Designing a minibinder against Bgt-50459 from Blumeria graminis

Target sequence: MKLFTYSEAITLFSILAPVTAMAIHQGPELIAAPNRNSDFSFYCRSGKSYNKNYLMGEVRDAINLIGESRTFLIHPEPFEEVQYQISGEQWFYPLQDGSRDHVVFTRDAQVAGVVHLMIRDNGERYYDPCIIT

Starting binder: MEVLKEFYEKSKFPEIKMFAEEFLNLLAEEDTVEGLRAVVIDLIIELEKGKKRAEKYYKESKDKKEKKDWKEIIKEIEEMLKGAKEYKKELEAQ

All structures and binding effects described here are predicted by computation, with none measured in a laboratory.

1. What happens with I77E, in the binder's fourth helix? The candidate is predicted to bind worse, so the starting design remains the template, the best design so far. Ile77 rests against the target's Phe72, whereas glutamate finds no lasting partner. The binder shifts, and its Ile16, Phe19 and Arg53 lose contacts with target Phe72 or Leu73. A charge probably suits this hydrophobic patch poorly.

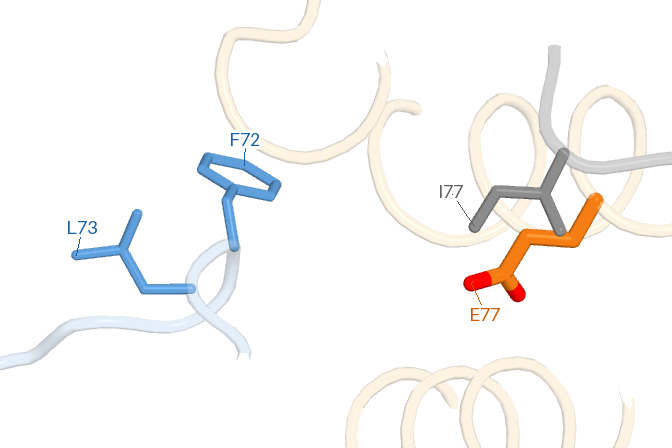
I77E beside target Phe72 and Leu73, with the old side chain gray, the new one orange and target residues blue. The close-ups each come from a single predicted structure, whose polar contacts are dashed; some don't hold up in repeat predictions, and the text doesn't count them.

2. How does E15K, a charge reversal in helix 2, fare? Predicted affinity is far lower, and the template stands. Glu15 lies against target Phe72, but the lysine variant cannot be placed reliably on the target, leaving no contacts to explain the loss.

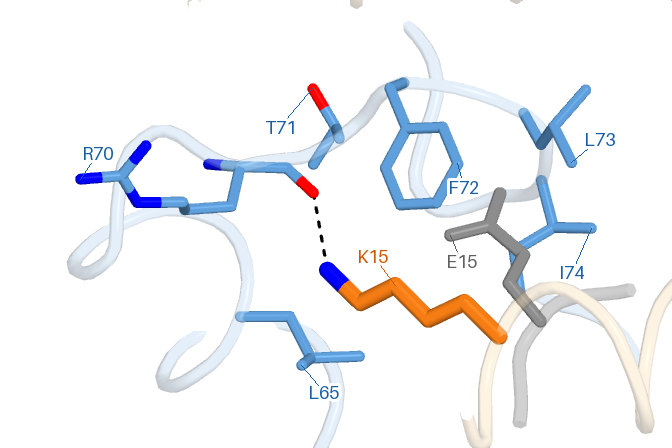
E15K near target Leu65 and the loop from Arg70 to Ile74.

3. What about exchanging two charged residues in helix 3, K56Y+E60M? The pair is predicted to be strongly deleterious and is dropped. In the template, Lys56 has no consistent partner and Glu60 only grazes target Arg70. The candidate's binding position is uncertain, and neither mutation can be blamed individually.

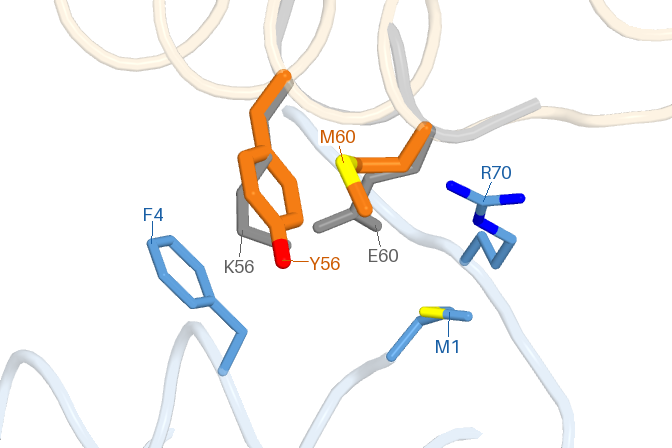
K56Y+E60M overlaid on the template's pose, near target Met1, Phe4 and Arg70.

4. Where does L26I+Y57H, spanning helices 2 and 3, lead? The modelled interface improves, and this candidate becomes the template. Ile26 leans on target Arg100 as leucine did. His57 keeps tyrosine's hydrogen bond to the target's Thr71 backbone and adds one to that of Ser69, while giving up the Arg70 contacts. Binder Glu15 replaces Glu66 in a salt bridge with Arg70, and binder Glu22 loses its bridge to target Arg125. These mixed changes do not reveal which mutation helps.

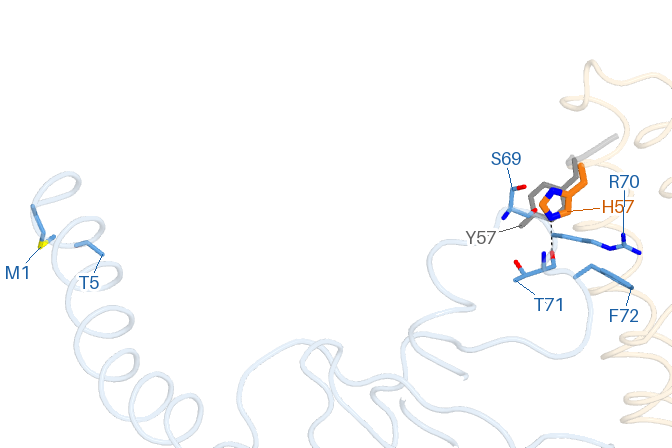
Y57H beside target Ser69, Arg70, Thr71 and Phe72.

5. What does M18S do in helix 2? It is far inferior by the score and is set aside. Methionine sits against target Ile74, while serine scarcely reaches Ile74 or Gln96. Binder Glu29 also loses its hydrogen bond to target Ser99. This position seems to need a longer side chain.

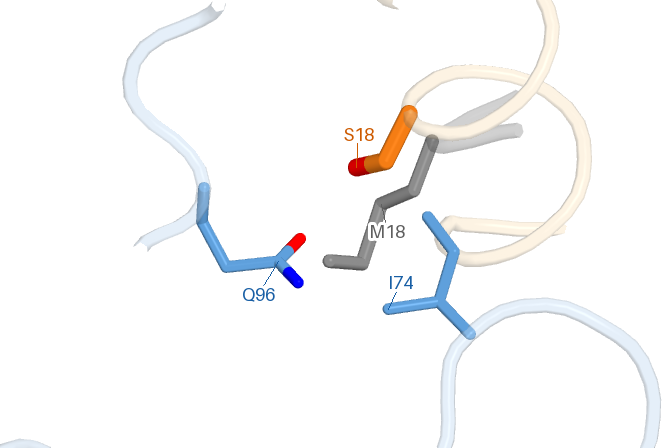
M18S with target Ile74 and Gln96.

6. And M18R, at the same position? Predicted affinity is higher, and Arg18 joins the template. Arginine retains the contact with target Ile74, extends to Gln96, and hydrogen-bonds to Tyr93 and the Pro94 backbone. Its long stem plausibly stands in for methionine while its tip adds polar bonds. The salt bridge with target Arg70 meanwhile passes from binder Glu15 back to Glu66.

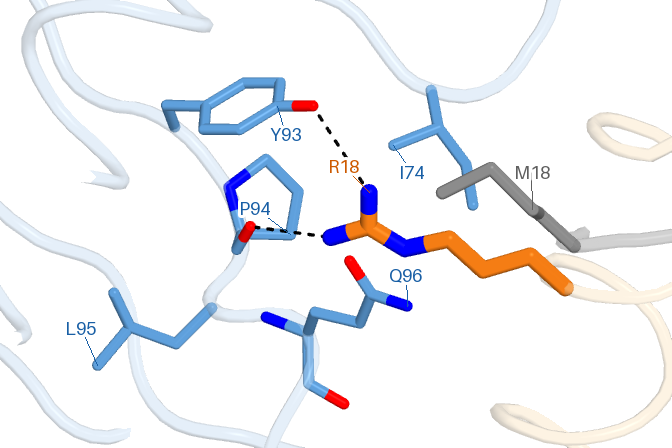
M18R among target Ile74, Tyr93, Pro94 and Gln96.

7. What follows from E15M+V39Y, in helices 2 and 3? The candidate is predicted to bind much worse and is not kept. Met15 spreads from target Phe72 across Thr71 to Ile74. Tyr39 presses on target Ile119, which valine only brushed, and hydrogen-bonds to Arg100. However, binder Glu30 loses its salt bridge with Arg100, and binder Asp42 leaves target Gly123. Either mutation could be responsible, despite the extra contacts each makes.

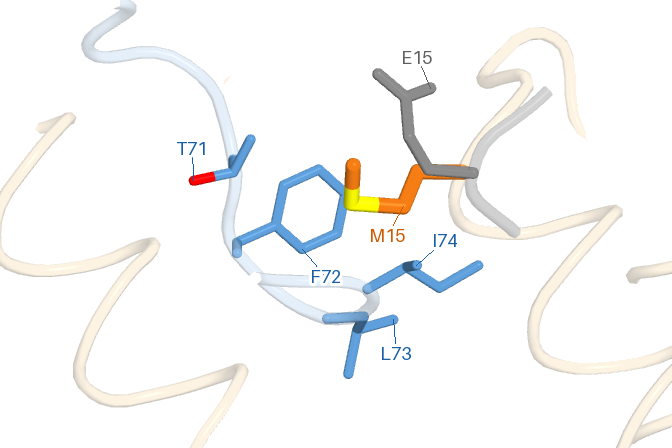
E15M against target Thr71, Phe72, Leu73 and Ile74.

8. What if H57Y restores the original residue in helix 3? The reversal is predicted to be beneficial, giving a template that carries M18R+L26I. Both rings now lie against target Arg70 and hydrogen-bond to the Thr71 backbone, but with tyrosine, binder Glu60 gains a salt bridge to Arg70, which may explain the advantage. This hints that L26I drove the gain in candidate 4, although position 18 has since changed.

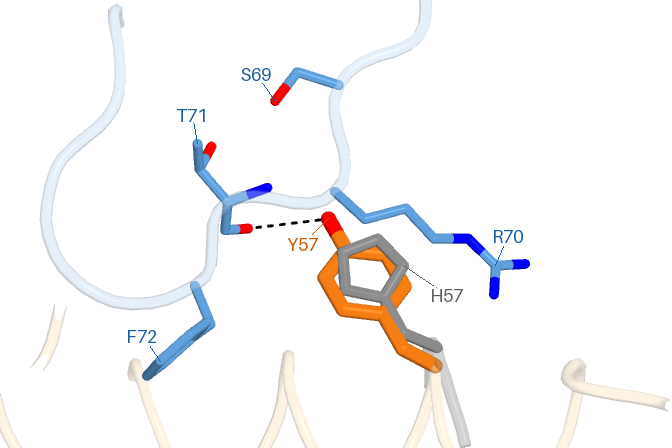
H57Y beside target Ser69, Arg70, Thr71 and Phe72.

9. How does helix 2 take a branched side chain, E15V? The modelled interface deteriorates sharply, so glutamate stays. In the current template, Glu15 nestles along target Thr71 to Ile74 and hydrogen-bonds to the backbone of Phe72, Leu73 and Ile74. Valine touches Phe72 and Ile74 but cannot form those bonds, a likely cause of the loss. Binder Glu60 and Trp70 also lose contacts with target Arg70.

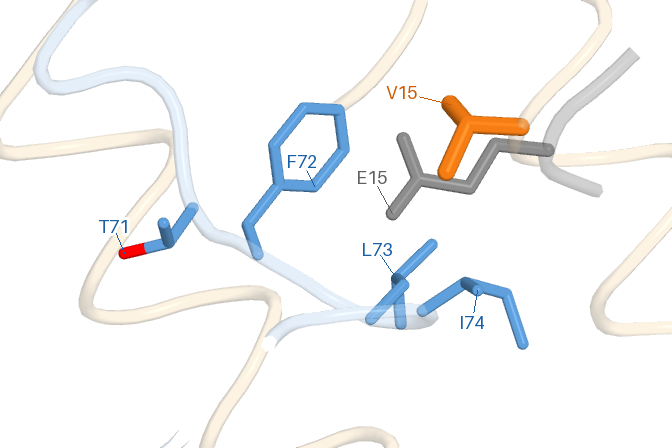
E15V at the target loop from Thr71 to Ile74.

10. What comes of E22R, further along helix 2? Predicted affinity is much lower, and the template is unchanged. Glu22 rests on target Ser99, while arginine hydrogen-bonds to the backbone of Leu95 and Ser99. One helical turn away, binder Arg18 loses its hold on target Tyr93, Pro94 and Gln96. The two arginines may crowd or repel each other.

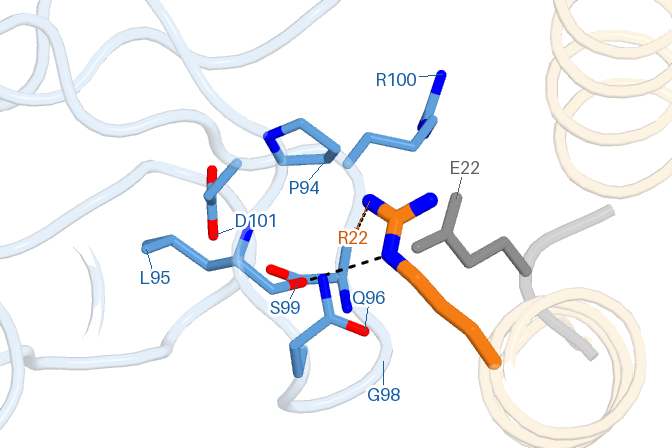
E22R near target Pro94, Leu95, Gln96 and Ser99.

11. How does V39K+G50W, in helix 3, compare? It is greatly inferior by the score and is discarded. Val39 lightly touches target Ile119, and Gly50 just reaches target Phe72 and Leu73. No dependable bound arrangement emerges for the candidate, so crowding by the larger side chains is only a guess.

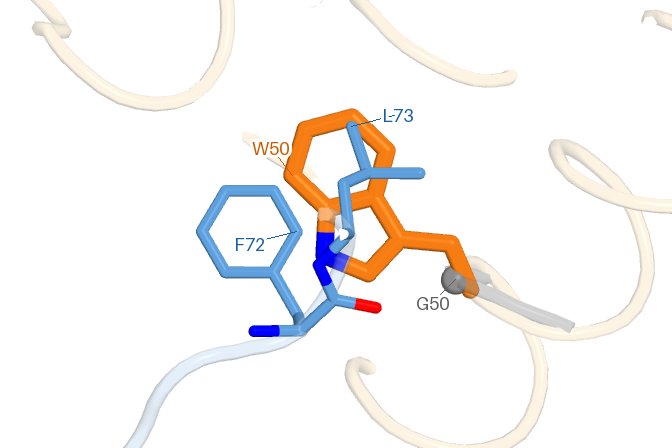
G50W overlaid on the template's pose, beside target Phe72 and Leu73.

12. What is the effect of N25K, in helix 2? The design is predicted to bind far worse, so Asn25 remains. Asparagine only skims target Ser99, whereas lysine lies against it and hydrogen-bonds to the backbone of Gln96 and Gly98. Yet binder Glu15 loses its bonds to the backbone of target Phe72 and Leu73. Gains at one end of the helix appear to cost more valuable contacts at the other.

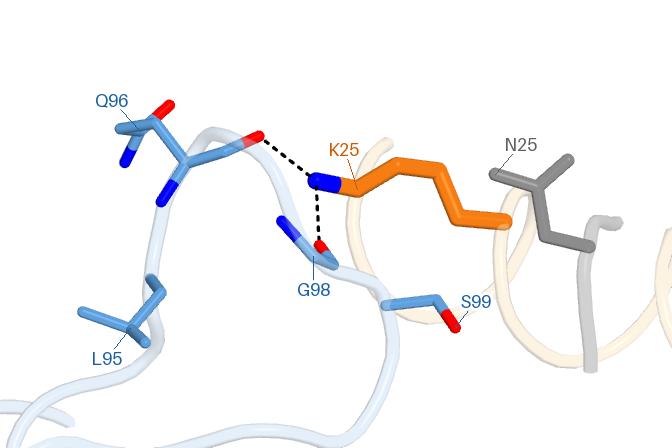
N25K with target Leu95, Gln96, Gly98 and Ser99.

13. What about a neutral, polar residue in helix 2, E15N? The mutation is predicted to be highly deleterious and is left out. Of glutamate's hydrogen bonds to the target backbone, asparagine keeps only that to Leu73, and binder Arg18 loses its bond to target Pro94. Polarity alone seems insufficient here: glutamate's reach and carboxylate probably both matter.

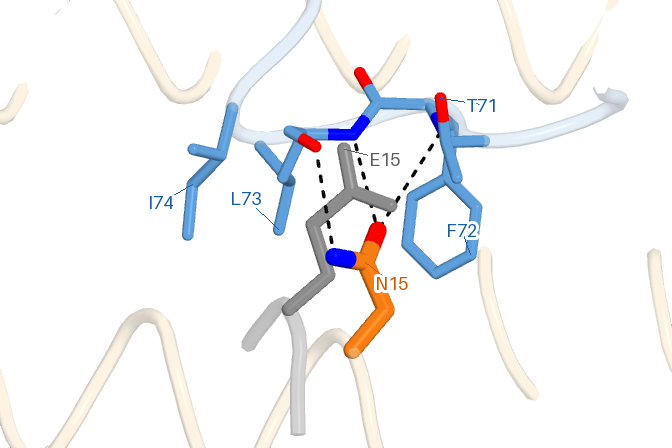
E15N beside target Thr71, Phe72, Leu73 and Ile74.

14. What does S61V+I73Y bring, in a loop and helix 4 respectively? The modelled interface deteriorates badly, and neither mutation is retained. Val61 loses serine's faint contact with target Arg70. Tyr73 trades isoleucine's contact with target Phe72 for a hydrogen bond to the target's Leu73 backbone. Binder Ile16 also leaves Phe72, and binder Arg53 and Tyr57 release the target's Thr71 backbone. Disturbed packing around Phe72 is a plausible cause, though the mutations are not tested separately.

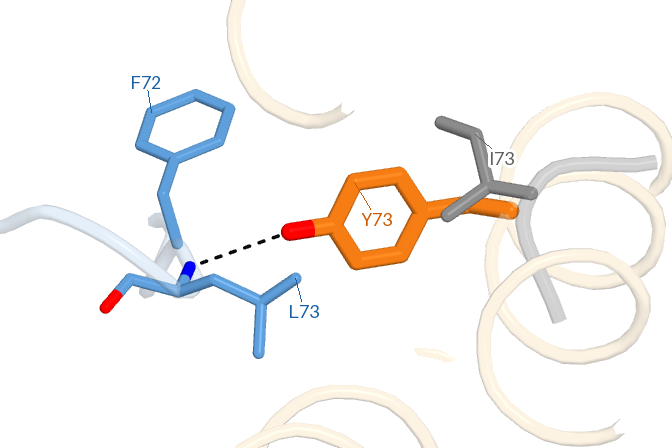
I73Y next to target Phe72 and Leu73.

15. How does an aromatic ring do in helix 2, with R18Y? Predicted affinity falls steeply, and the template keeps arginine. Tyrosine meets target Leu65 and Ile74 but lacks the hydrogen bonds to Tyr93 and Pro94. Binder Glu15 also loses its bonds to the backbone of target Phe72 and Leu73. Alongside serine and methionine, this suggests that flexible reach matters more than bulk.

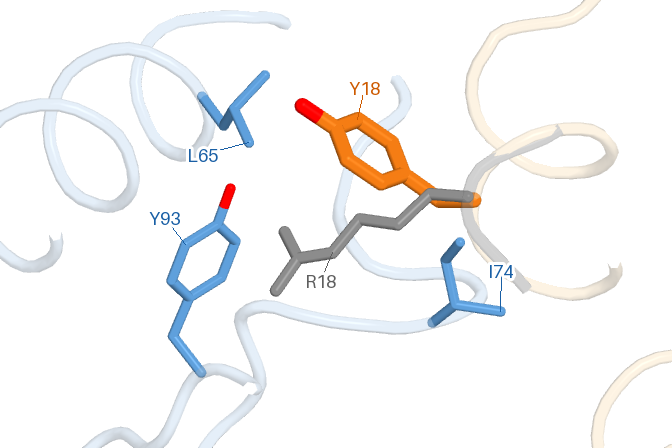
R18Y near target Leu65, Ile74 and Tyr93, with the template overlaid on the candidate's pose.

16. What happens with A38Y, in helix 3? The candidate is predicted to bind much worse, so alanine stays. Ala38 sits against target Asp121, and with tyrosine the binder finds no convincing placement. There may be too little room for a ring, but no contacts are available to confirm this.

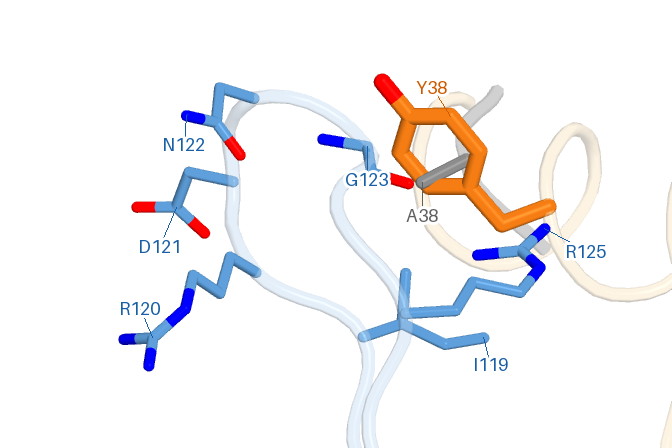
A38Y near target Ile119, Asp121, Asn122 and Gly123.

The best design overall is candidate 8, carrying M18R+L26I. It is predicted to bind far better than the starting design, and its interface is modelled with confidence.

Final binder: MEVLKEFYEKSKFPEIKRFAEEFLNILAEEDTVEGLRAVVIDLIIELEKGKKRAEKYYKESKDKKEKKDWKEIIKEIEEMLKGAKEYKKELEAQ

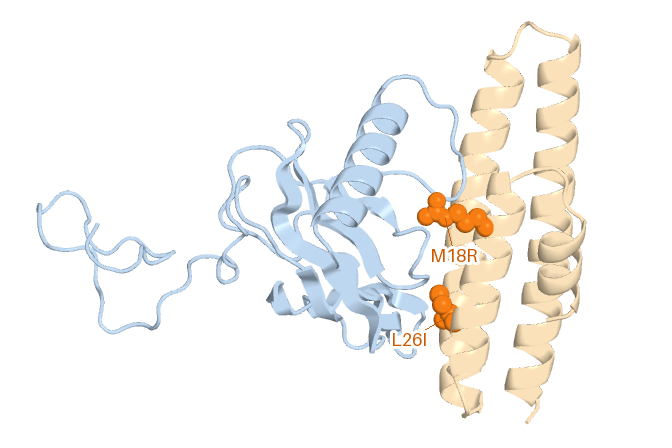
The final complex, with the target pale blue, the binder pale orange and the side chains changed by M18R+L26I as orange spheres.

What, then, does this target want from a binder? The predictions favor a close fit around its loop from Arg70 to His75. Binder Ile16, Trp70, Ile73 and Ile77 give target Phe72 a hydrophobic surround, and binder Phe19 covers target Leu73 and Ile74. On the binder, Glu15, Arg53 and Tyr57 hydrogen-bond to that loop's backbone, while the long, flexible Arg18 links target Ile74 with Tyr93 and Pro94. Acidic binder residues meet the target's arginines: Glu60 and Glu66 at Arg70, Glu29 and Glu30 at Arg100, and Asp42 and Glu46 at Arg125. Nonpolar binder residues complete the surface, with Ile26 against target Arg100, and the small Ala38 and Ile41 against target Asp121 to Gly123.

The predictions disfavor replacing the binder's Glu15, a short or aromatic residue at 18, positive charge at 22 or 25, a large ring at 38 and an acid at 77. They also warn against adding a contact at the expense of those already made by Glu15 and Arg18.